The target was the antibiotic biosynthesis monooxygenase from Treponema sp.

Target sequence: MYVQVKYTLKSGCRDDFYQRFRDNNIREMSSTEPGNIEFEIYMPHDRGNEICIFEKWETLEDQEKHTQTLHYAILCELKAKYAKKVEEKKYWLTDFEDAETEDFSLR

Starting nanobody, numbered sequentially along the chain: QVQLVESGGGLVQAGGSLRLSCAASGITISRYFMAWYRQDPGKQRALVARILTGGNTFYDDSVKGRFTISRDNAKNTVHLQMNSLKPEDTAVYYCNALSPVTADEYWGQGTQVTVSS

Predicted complex (target, then binder):
Amino acid sequence: MYVQVKYTLKSGCRDDFYQRFRDNNIREMSSTEPGNIEFEIYMPHDRGNEICIFEKWETLEDQEKHTQTLHYAILCELKAKYAKKVEEKKYWLTDFEDAETEDFSLR
Amino acid sequence: QVQLVESGGGLVQAGGSLRLSCAASGITISRYFMAWYRQDPGKQRALVARILTGGNTFYDDSVKGRFTISRDNAKNTVHLQMNSLKPEDTAVYYCNALSPVTADEYWGQGTQVTVSS
Repeated sequence: MYVQVKYTLKSGCRDDFYQRFRDNNIREMSSTEPGNIEFEIYMPHDRGNEICIFEKWETLEDQEKHTQTLHYAILCELKAKYAKKVEEKKYWLTDFEDAETEDFSLR
Repeated sequence: QVQLVESGGGLVQAGGSLRLSCAASGITISRYFMAWYRQDPGKQRALVARILTGGNTFYDDSVKGRFTISRDNAKNTVHLQMNSLKPEDTAVYYCNALSPVTADEYWGQGTQVTVSS
């Protein structure tokens, strides 16, 4: 299960948002939860008021348990304080089969 | 439209107990993270206790074992049972509601708790 969250922040707030995100260990705490595959934060280089969080979870239940953690509640507080707009999209992903896998090992 | 109304504050001697109540209207508290914050003069509001939508609770270390947050979804109220009160617990206590879905946040007006020696 894939979750994409785009934050449009109040002007000039991205550095403070990120500092508080780091100080509360939100990425580390989230990435060590059972069923987390990926939890990454991205700050677009040329859009200084935007943040994107990308999450990948083994199951819907794992993501639901994530929403019941203290670090999730802290992230919601950061949203309430700094964000003008928050857009969340959730996807079920199927791996794309790569037919061009090549093995160059000695025969 | 959304109101959080605190009650149950007052003056109490050290070692005593108080029960704070927060009556909510305009929201269904079962859909919100509910919390109690305190504010000391000249300081920012600090988290005291939080209860999440799934029932998990979190407490500041200074109150752990003495305070208990709970909610009654049928009455749409949140409570803070404050036991073994100390003079350092003196503060204005605020009820807080935070939506995990919309990030909407609501605050009460606060209730004063004063603990005398």

All structures and outcomes described here were computed predictions, and none was measured in an experiment.

The first mutant carried G54I in CDR2, and its predicted binding deteriorated sharply. The binder's Gly54 had made a backbone hydrogen bond to target Gln68, whereas the isoleucine version could not be placed reliably on the target. A β-branched, hydrophobic side chain may have suited this part of the loop poorly. The starting design remained the parent sequence.

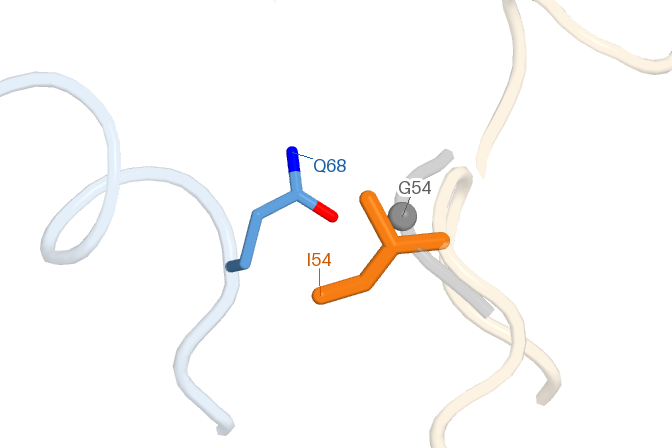
G54I beside target Gln68, with the old residue in gray, the new one in orange and the target's residues in blue. The close-ups each come from a single predicted structure, whose polar contacts are dashed; some don't hold up in repeat predictions, and the text doesn't count them.

Under the CDR3 swaps P100A and A103G, predicted affinity went far down. In the parent sequence, the backbone of Pro100 had hydrogen-bonded to target Tyr72, and Ala103 had rested against target Lys79 and Ala80. No dependable complex emerged, perhaps because losing a proline and adding a glycine left the loop too flexible.

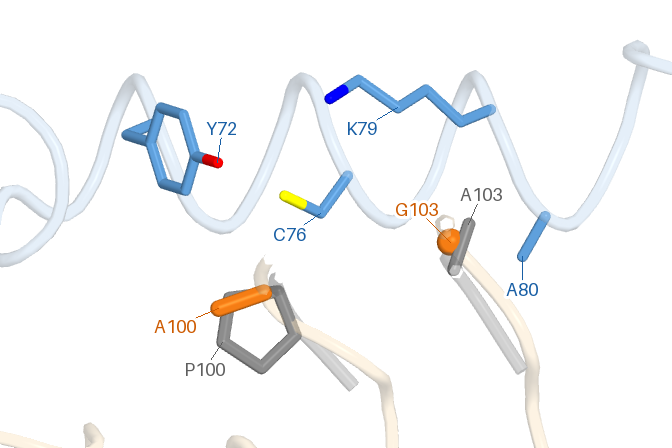
P100A and A103G with target Tyr72, Cys76, Lys79 and Ala80.

Modelled affinity after N56H and F58H in CDR2 stood far below that of the parent sequence. The binder's Asn56 had hydrogen-bonded to the backbone of target Gln68, while Phe58 had covered target Thr69 and Leu70. The mutant's position was uncertain. Histidine may have reproduced neither the geometry of the amide nor the nonpolar face of the phenyl ring.

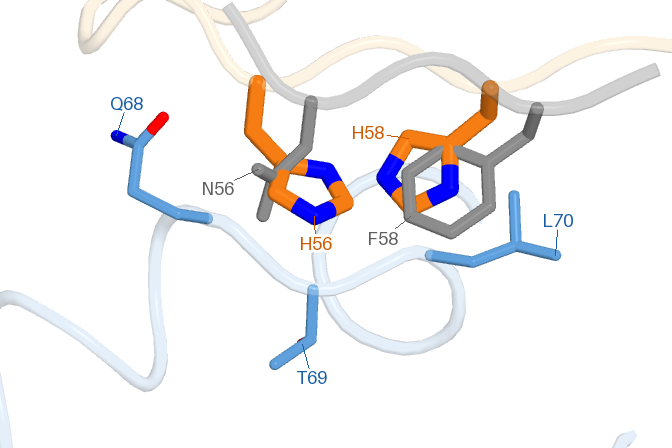
N56H and F58H with target Gln68, Thr69 and Leu70.

The prediction for F58I with A103R was that binding weakened greatly. These swaps altered the binder's contacts with target Thr69 and Leu70 on one side and target Lys79 and Ala80 on the other, and no clear binding mode remained. Either the loss of the flat ring or the arrival of a long cation near the target's lysine could have been responsible.

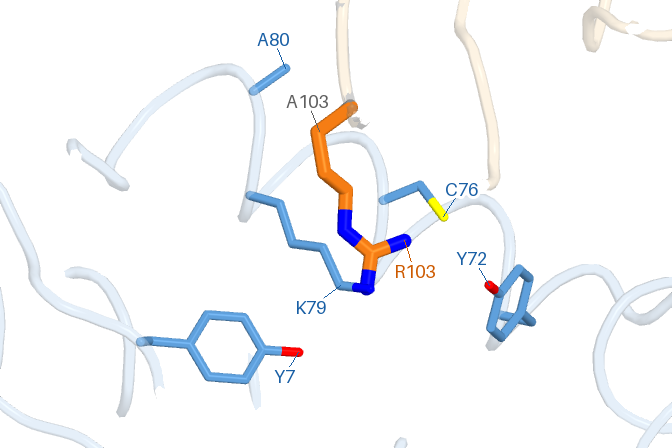
A103R laid onto the earlier design's pose, near target Tyr72, Cys76, Lys79 and Ala80.

Predicted binding improved after the single CDR2 swap R50K. Lys50 preserved the salt bridge that the binder's arginine had made with target Glu77 and also lay against target Ala73. In CDR1, the binder's Phe33 gained contact with target Cys76. The slimmer cation probably allowed a closer fit to the helix while still pairing with its acid. This mutant became the parent sequence.

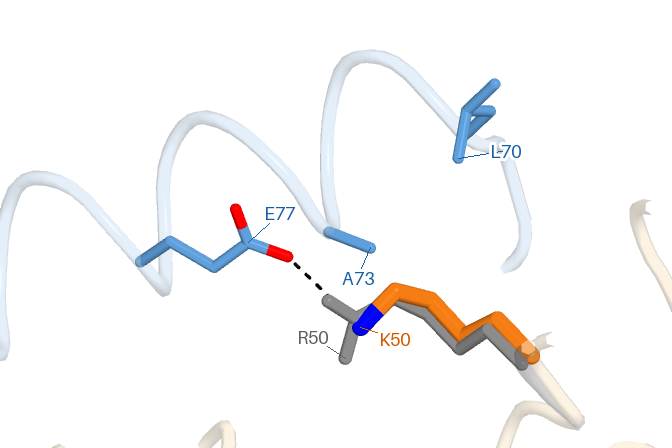
R50K with target Leu70, Ala73 and Glu77.

Under G54R and A103V, computed affinity went up. The binder's Arg54 retained the backbone hydrogen bond to target Gln68, packed against that residue and reached target Glu64 to form a salt bridge. Val103 touched target Lys79 and Ala80, as alanine had. The new charge pair offered a plausible explanation, although neither swap was tested alone. Position 54 evidently did not require glycine, so the earlier difficulty with isoleucine probably lay in its shape or lack of polarity. Both swaps were carried forward.

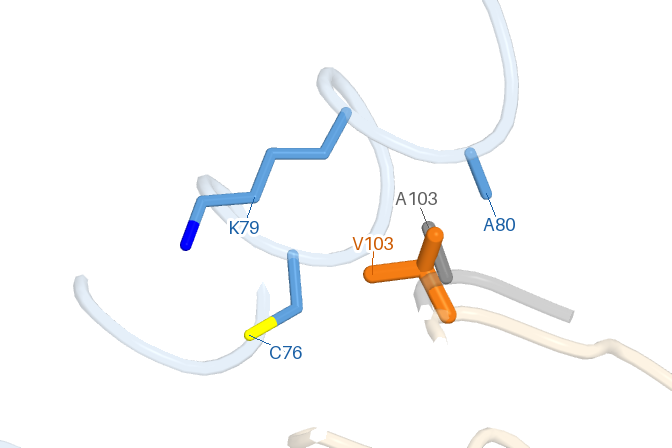
A103V with target Cys76, Lys79 and Ala80.

After R54G and N56T, predicted affinity stood far below that of the parent sequence. The binder's restored Gly54 kept its backbone bond to target Gln68 but gave up the packing there and the salt bridge to target Glu64. Thr56 only grazed target Gln68, where asparagine had made a hydrogen bond, and the binder's Thr53 lost a backbone bond to the same residue. The hold of CDR2 on this region appeared to have loosened.

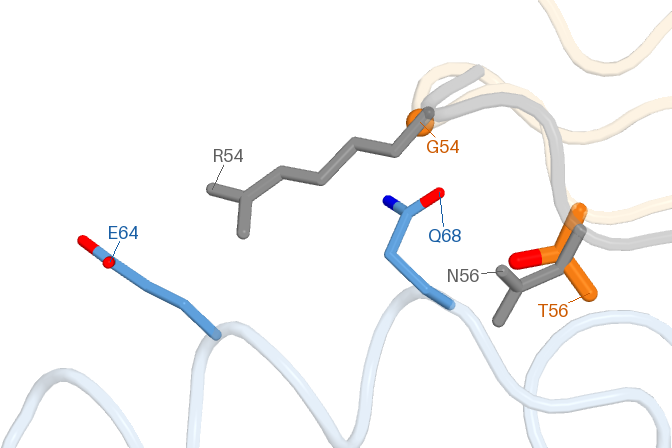
R54G and N56T with target Glu64 and Gln68.

The swaps T53I and L98Y were expected, from the computation, to weaken binding severely. The binder's Thr53 had hydrogen-bonded to target Gln68 through both backbone and side chain, and Leu98 in CDR3 had fitted against target Cys76 and Glu77. No trustworthy arrangement was found for the mutant. Isoleucine lacked the hydroxyl and tyrosine may have crowded the helix, but the effects could not be separated.

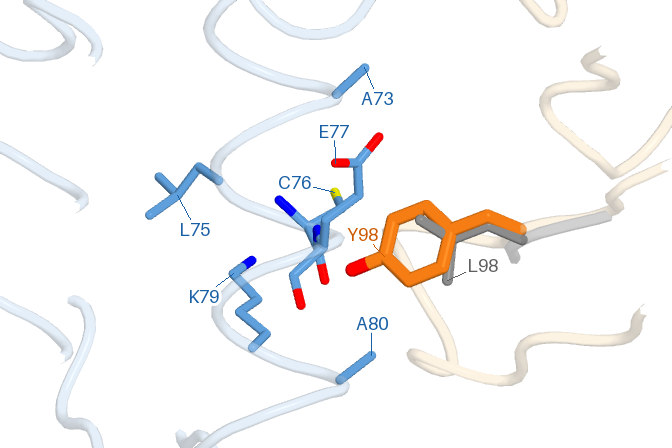
L98Y laid onto the earlier design's pose, near target Ala73, Cys76, Glu77 and Ala80.

Modelled binding deteriorated greatly after K50R and L52A in CDR2. The binder's Lys50 had engaged target Ala73 and Glu77, and Leu52 had lain across target Gln68 and Thr69. The mutant had no well-defined placement. Arginine had already been the less favored residue at position 50, and trimming the leucine to a methyl group probably removed useful nonpolar contact as well.

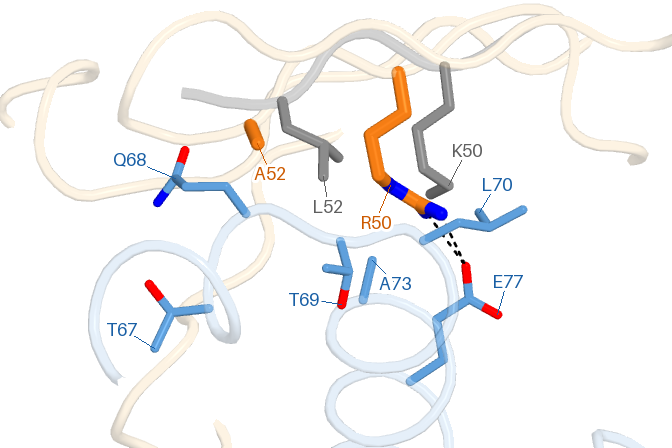
K50R and L52A with target Gln68, Thr69, Ala73 and Glu77.

Under N56T alone, predicted affinity went down. The hydrogen bond from the binder's Asn56 to the backbone of target Gln68 gave way to a glancing contact. Threonine also carried a polar group, but presumably held it too close to its own main chain to span the gap. The loss was milder than when R54G accompanied this swap, which suggested that the binder's Arg54 made a contribution of its own.

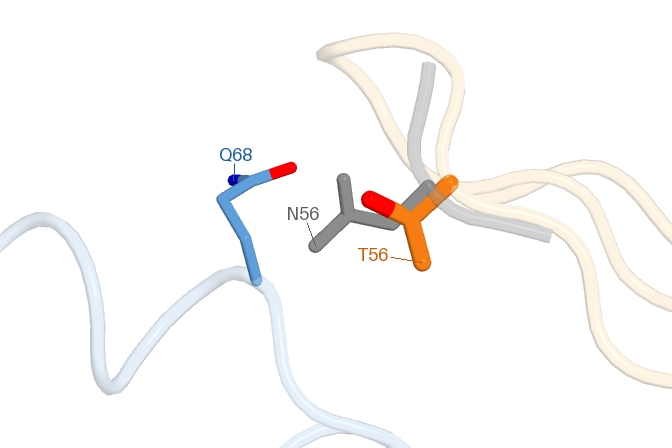
N56T beside target Gln68.

Computed affinity after T28D in CDR1 and V101S in CDR3 stood above that of the parent sequence. Binder position 28 had no persistent contact before or after, and Ser101 merely brushed target Lys79, where valine had made no stable contact.

The larger changes lay elsewhere. Relative to the parent sequence, the binder's Pro100 gained backbone hydrogen bonds to target Tyr72 and Lys79, Leu52 reached target Ala73, and Val103 left target Lys79 and Ala80. CDR3 may have settled differently, but the swapped residues' own contacts did not explain the gain. Both swaps entered the parent sequence.

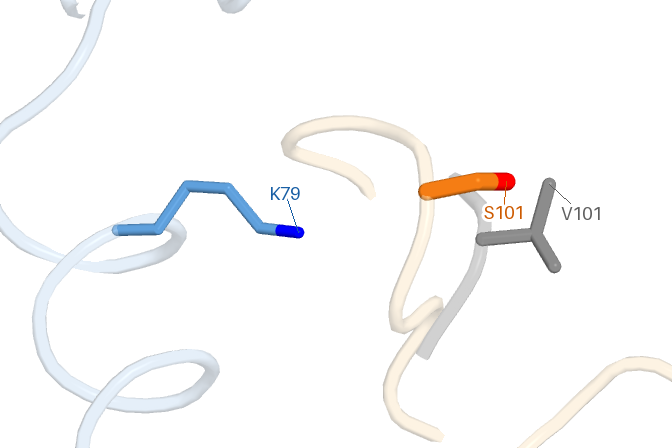
V101S beside target Lys79.

The prediction for N56S with the CDR3 swap S99R was much weaker binding. The binder's Ser56 scarcely reached target Gln68, and Arg99 lost the faint contact that serine had made with target Lys79. The binder's Pro100 now leaned on target Tyr72 but lost its backbone bonds to that residue and Lys79, while Leu52 parted from target Thr69. Serine was probably too short at position 56, and a cation near the target's lysine may have displaced CDR3.

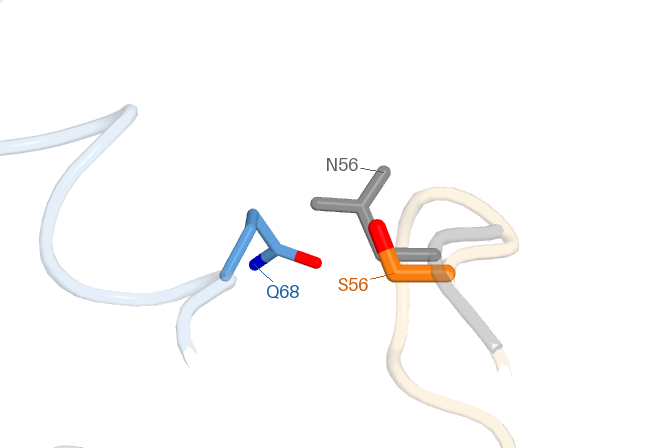
N56S beside target Gln68.

Predicted binding deteriorated steeply after L52N and L98F. The binder's Leu52 had spanned target Gln68, Thr69 and Ala73, and Leu98 had met target Cys76 and Glu77. With one leucine made polar and the other enlarged to a rigid ring, the complex could not be modelled with confidence. Either swap might have spoiled a close aliphatic fit.

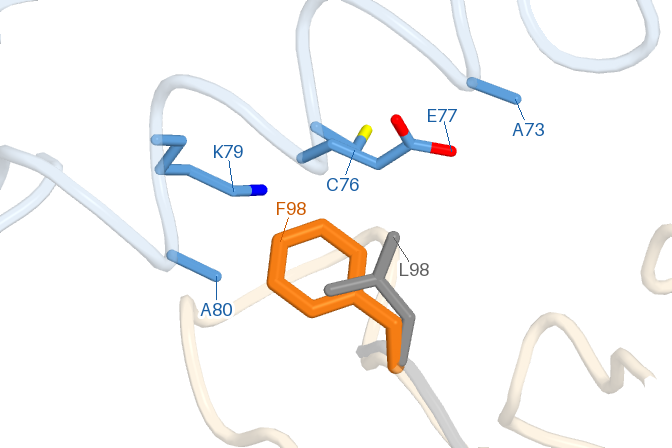
L98F laid onto the earlier design's pose, near target Ala73, Cys76, Glu77 and Ala80.

Under L52F and S99D, modelled affinity fell a long way. No reliable structure showed what replaced the contacts of the binder's Leu52 with target Gln68, Thr69 and Ala73, or the light touch of Ser99 on target Lys79. Phenylalanine may have been too bulky for the leucine's site. Any attraction between the new aspartate and the target's lysine was insufficient to rescue the pair.

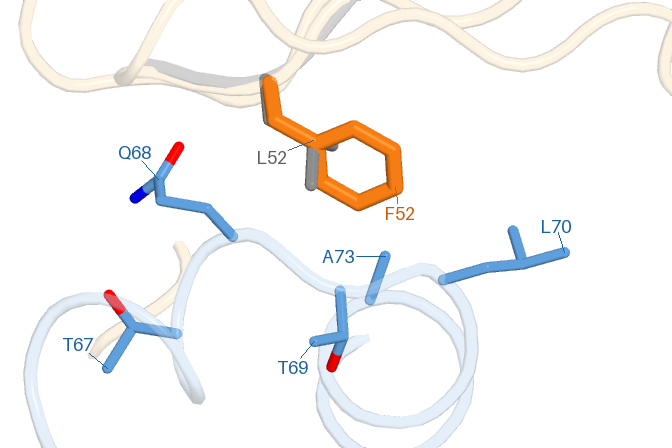
L52F laid onto the earlier design's pose, near target Gln68, Thr69, Leu70 and Ala73.

Predicted affinity after L98M and E105R in CDR3 stood far below that of the parent sequence. The binder's Met98 still met target Cys76 and Glu77, and Arg105 exchanged the glutamate's contact with target Ala80 for a salt bridge to target Glu77. Other contacts appeared too, including a backbone bond from the binder's Ser99 to target Lys79.

However, the binder's Lys50 drew away from target Ala73, and Leu52 from target Thr69. The contacts gave no clear account of so large a loss, though Arg105 may have competed with Lys50 for the same target carboxylate.

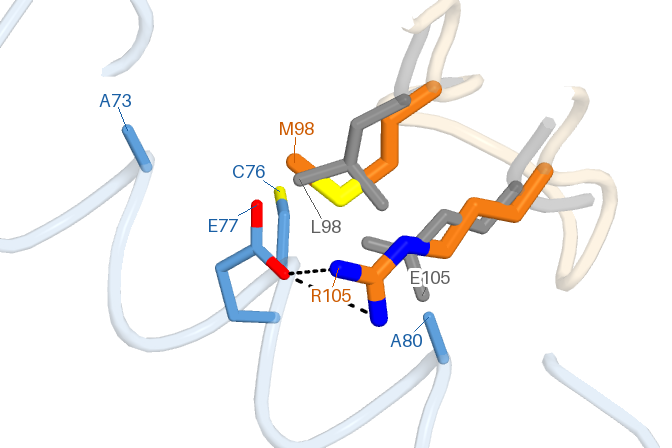
L98M and E105R with target Ala73, Cys76, Glu77 and Ala80.

Together, R54K and L98R were predicted to weaken binding greatly. The binder's Lys54 retained the backbone bond and packing at target Gln68 but lacked the salt bridge to target Glu64, possibly for want of arginine's reach. Arg98 touched target Ala80 as well as Cys76 and Glu77, yet brought a charge into a site that leucine had filled without one. The binder's Leu52 also lost contact with target Thr69.

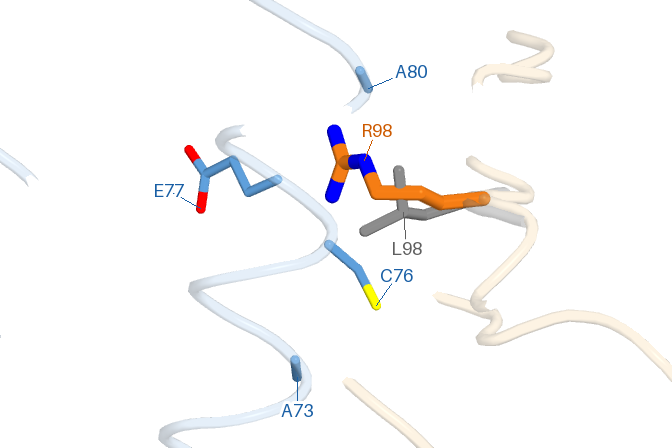
L98R with target Ala73, Cys76, Glu77 and Ala80.

Computed binding deteriorated sharply after N56K and S99K. The binder's Lys56 lost the asparagine's hydrogen bond and hardly met target Gln68, while Lys99 gave up serine's marginal contact with target Lys79. The binder's Pro100 again traded its backbone bonds to target Tyr72 and Lys79 for packing against the tyrosine, and Leu52 left target Ala73. The resemblance to N56S with S99R suggested a shared cause, without showing which position mattered more.

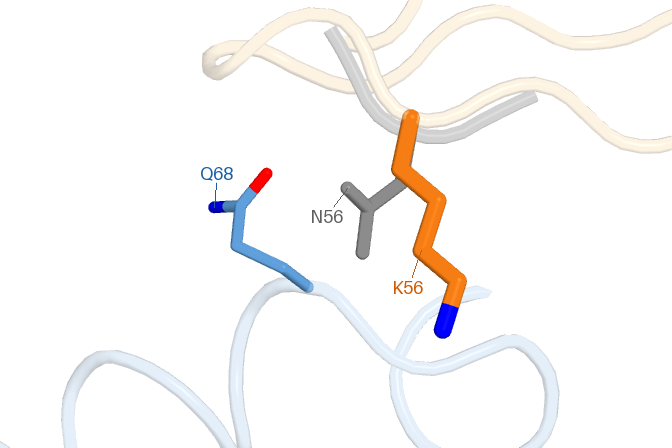
N56K beside target Gln68.

The best design overall carried T28D, R50K, G54R, V101S and A103V. Its interface was modelled with confidence, and its predicted binding was far better than that of the starting nanobody.

Final sequence: QVQLVESGGGLVQAGGSLRLSCAASGIDISRYFMAWYRQDPGKQRALVAKILTRGNTFYDDSVKGRFTISRDNAKNTVHLQMNSLKPEDTAVYYCNALSPSTVDEYWGQGTQVTVSS

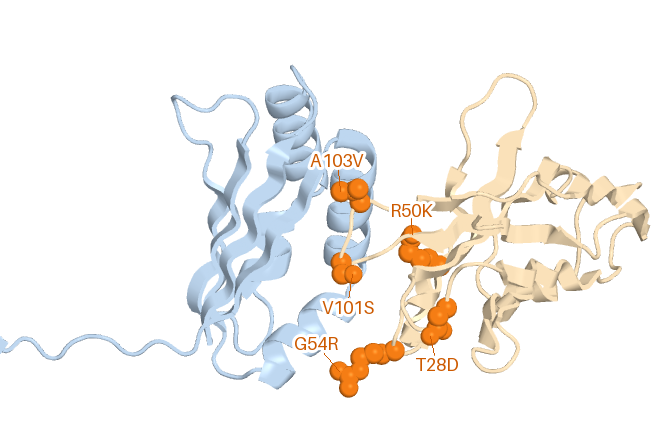
The whole final complex, with the target in pale blue, the binder in pale orange and the side chains that differ from the start as orange spheres.

Taken together, the predictions favored a binder that fitted closely along the target's largely helical stretch from Glu64 to Ala80 and paired with its acids. Lysine was preferred to arginine at binder position 50, opposite target Glu77, which also accepted a hydrogen bond from the binder's framework Tyr37. At binder position 54, arginine alone among the residues tried reached target Glu64. Around target Gln68, the favored CDR2 offered the hydroxyl of Thr53 and the amide of Asn56, with the asparagine's value shown by a swap made in isolation.

The binder's nonpolar contact came from aromatic rings at positions 33 and 58 and leucines at 52 and 98. In the favored CDR3, the backbone of Pro100 bonded to target Tyr72 and Lys79, and that of Thr102 to target Lys79. The binder's Val103 lay against target Ala83 and Lys85, and its Glu105 against target Ala80.

The predictions disfavored isoleucine at binder position 54 and threonine at 56. They also went against mutants that replaced either leucine, Thr53, Phe58 or Pro100, or that put a positive charge at CDR3 position 98, 99, 103 or 105, although these warnings rested on paired swaps. An added salt bridge was no guarantee of improvement, and the favored designs combined charge pairing with intact packing and hydrogen bonds in CDR2.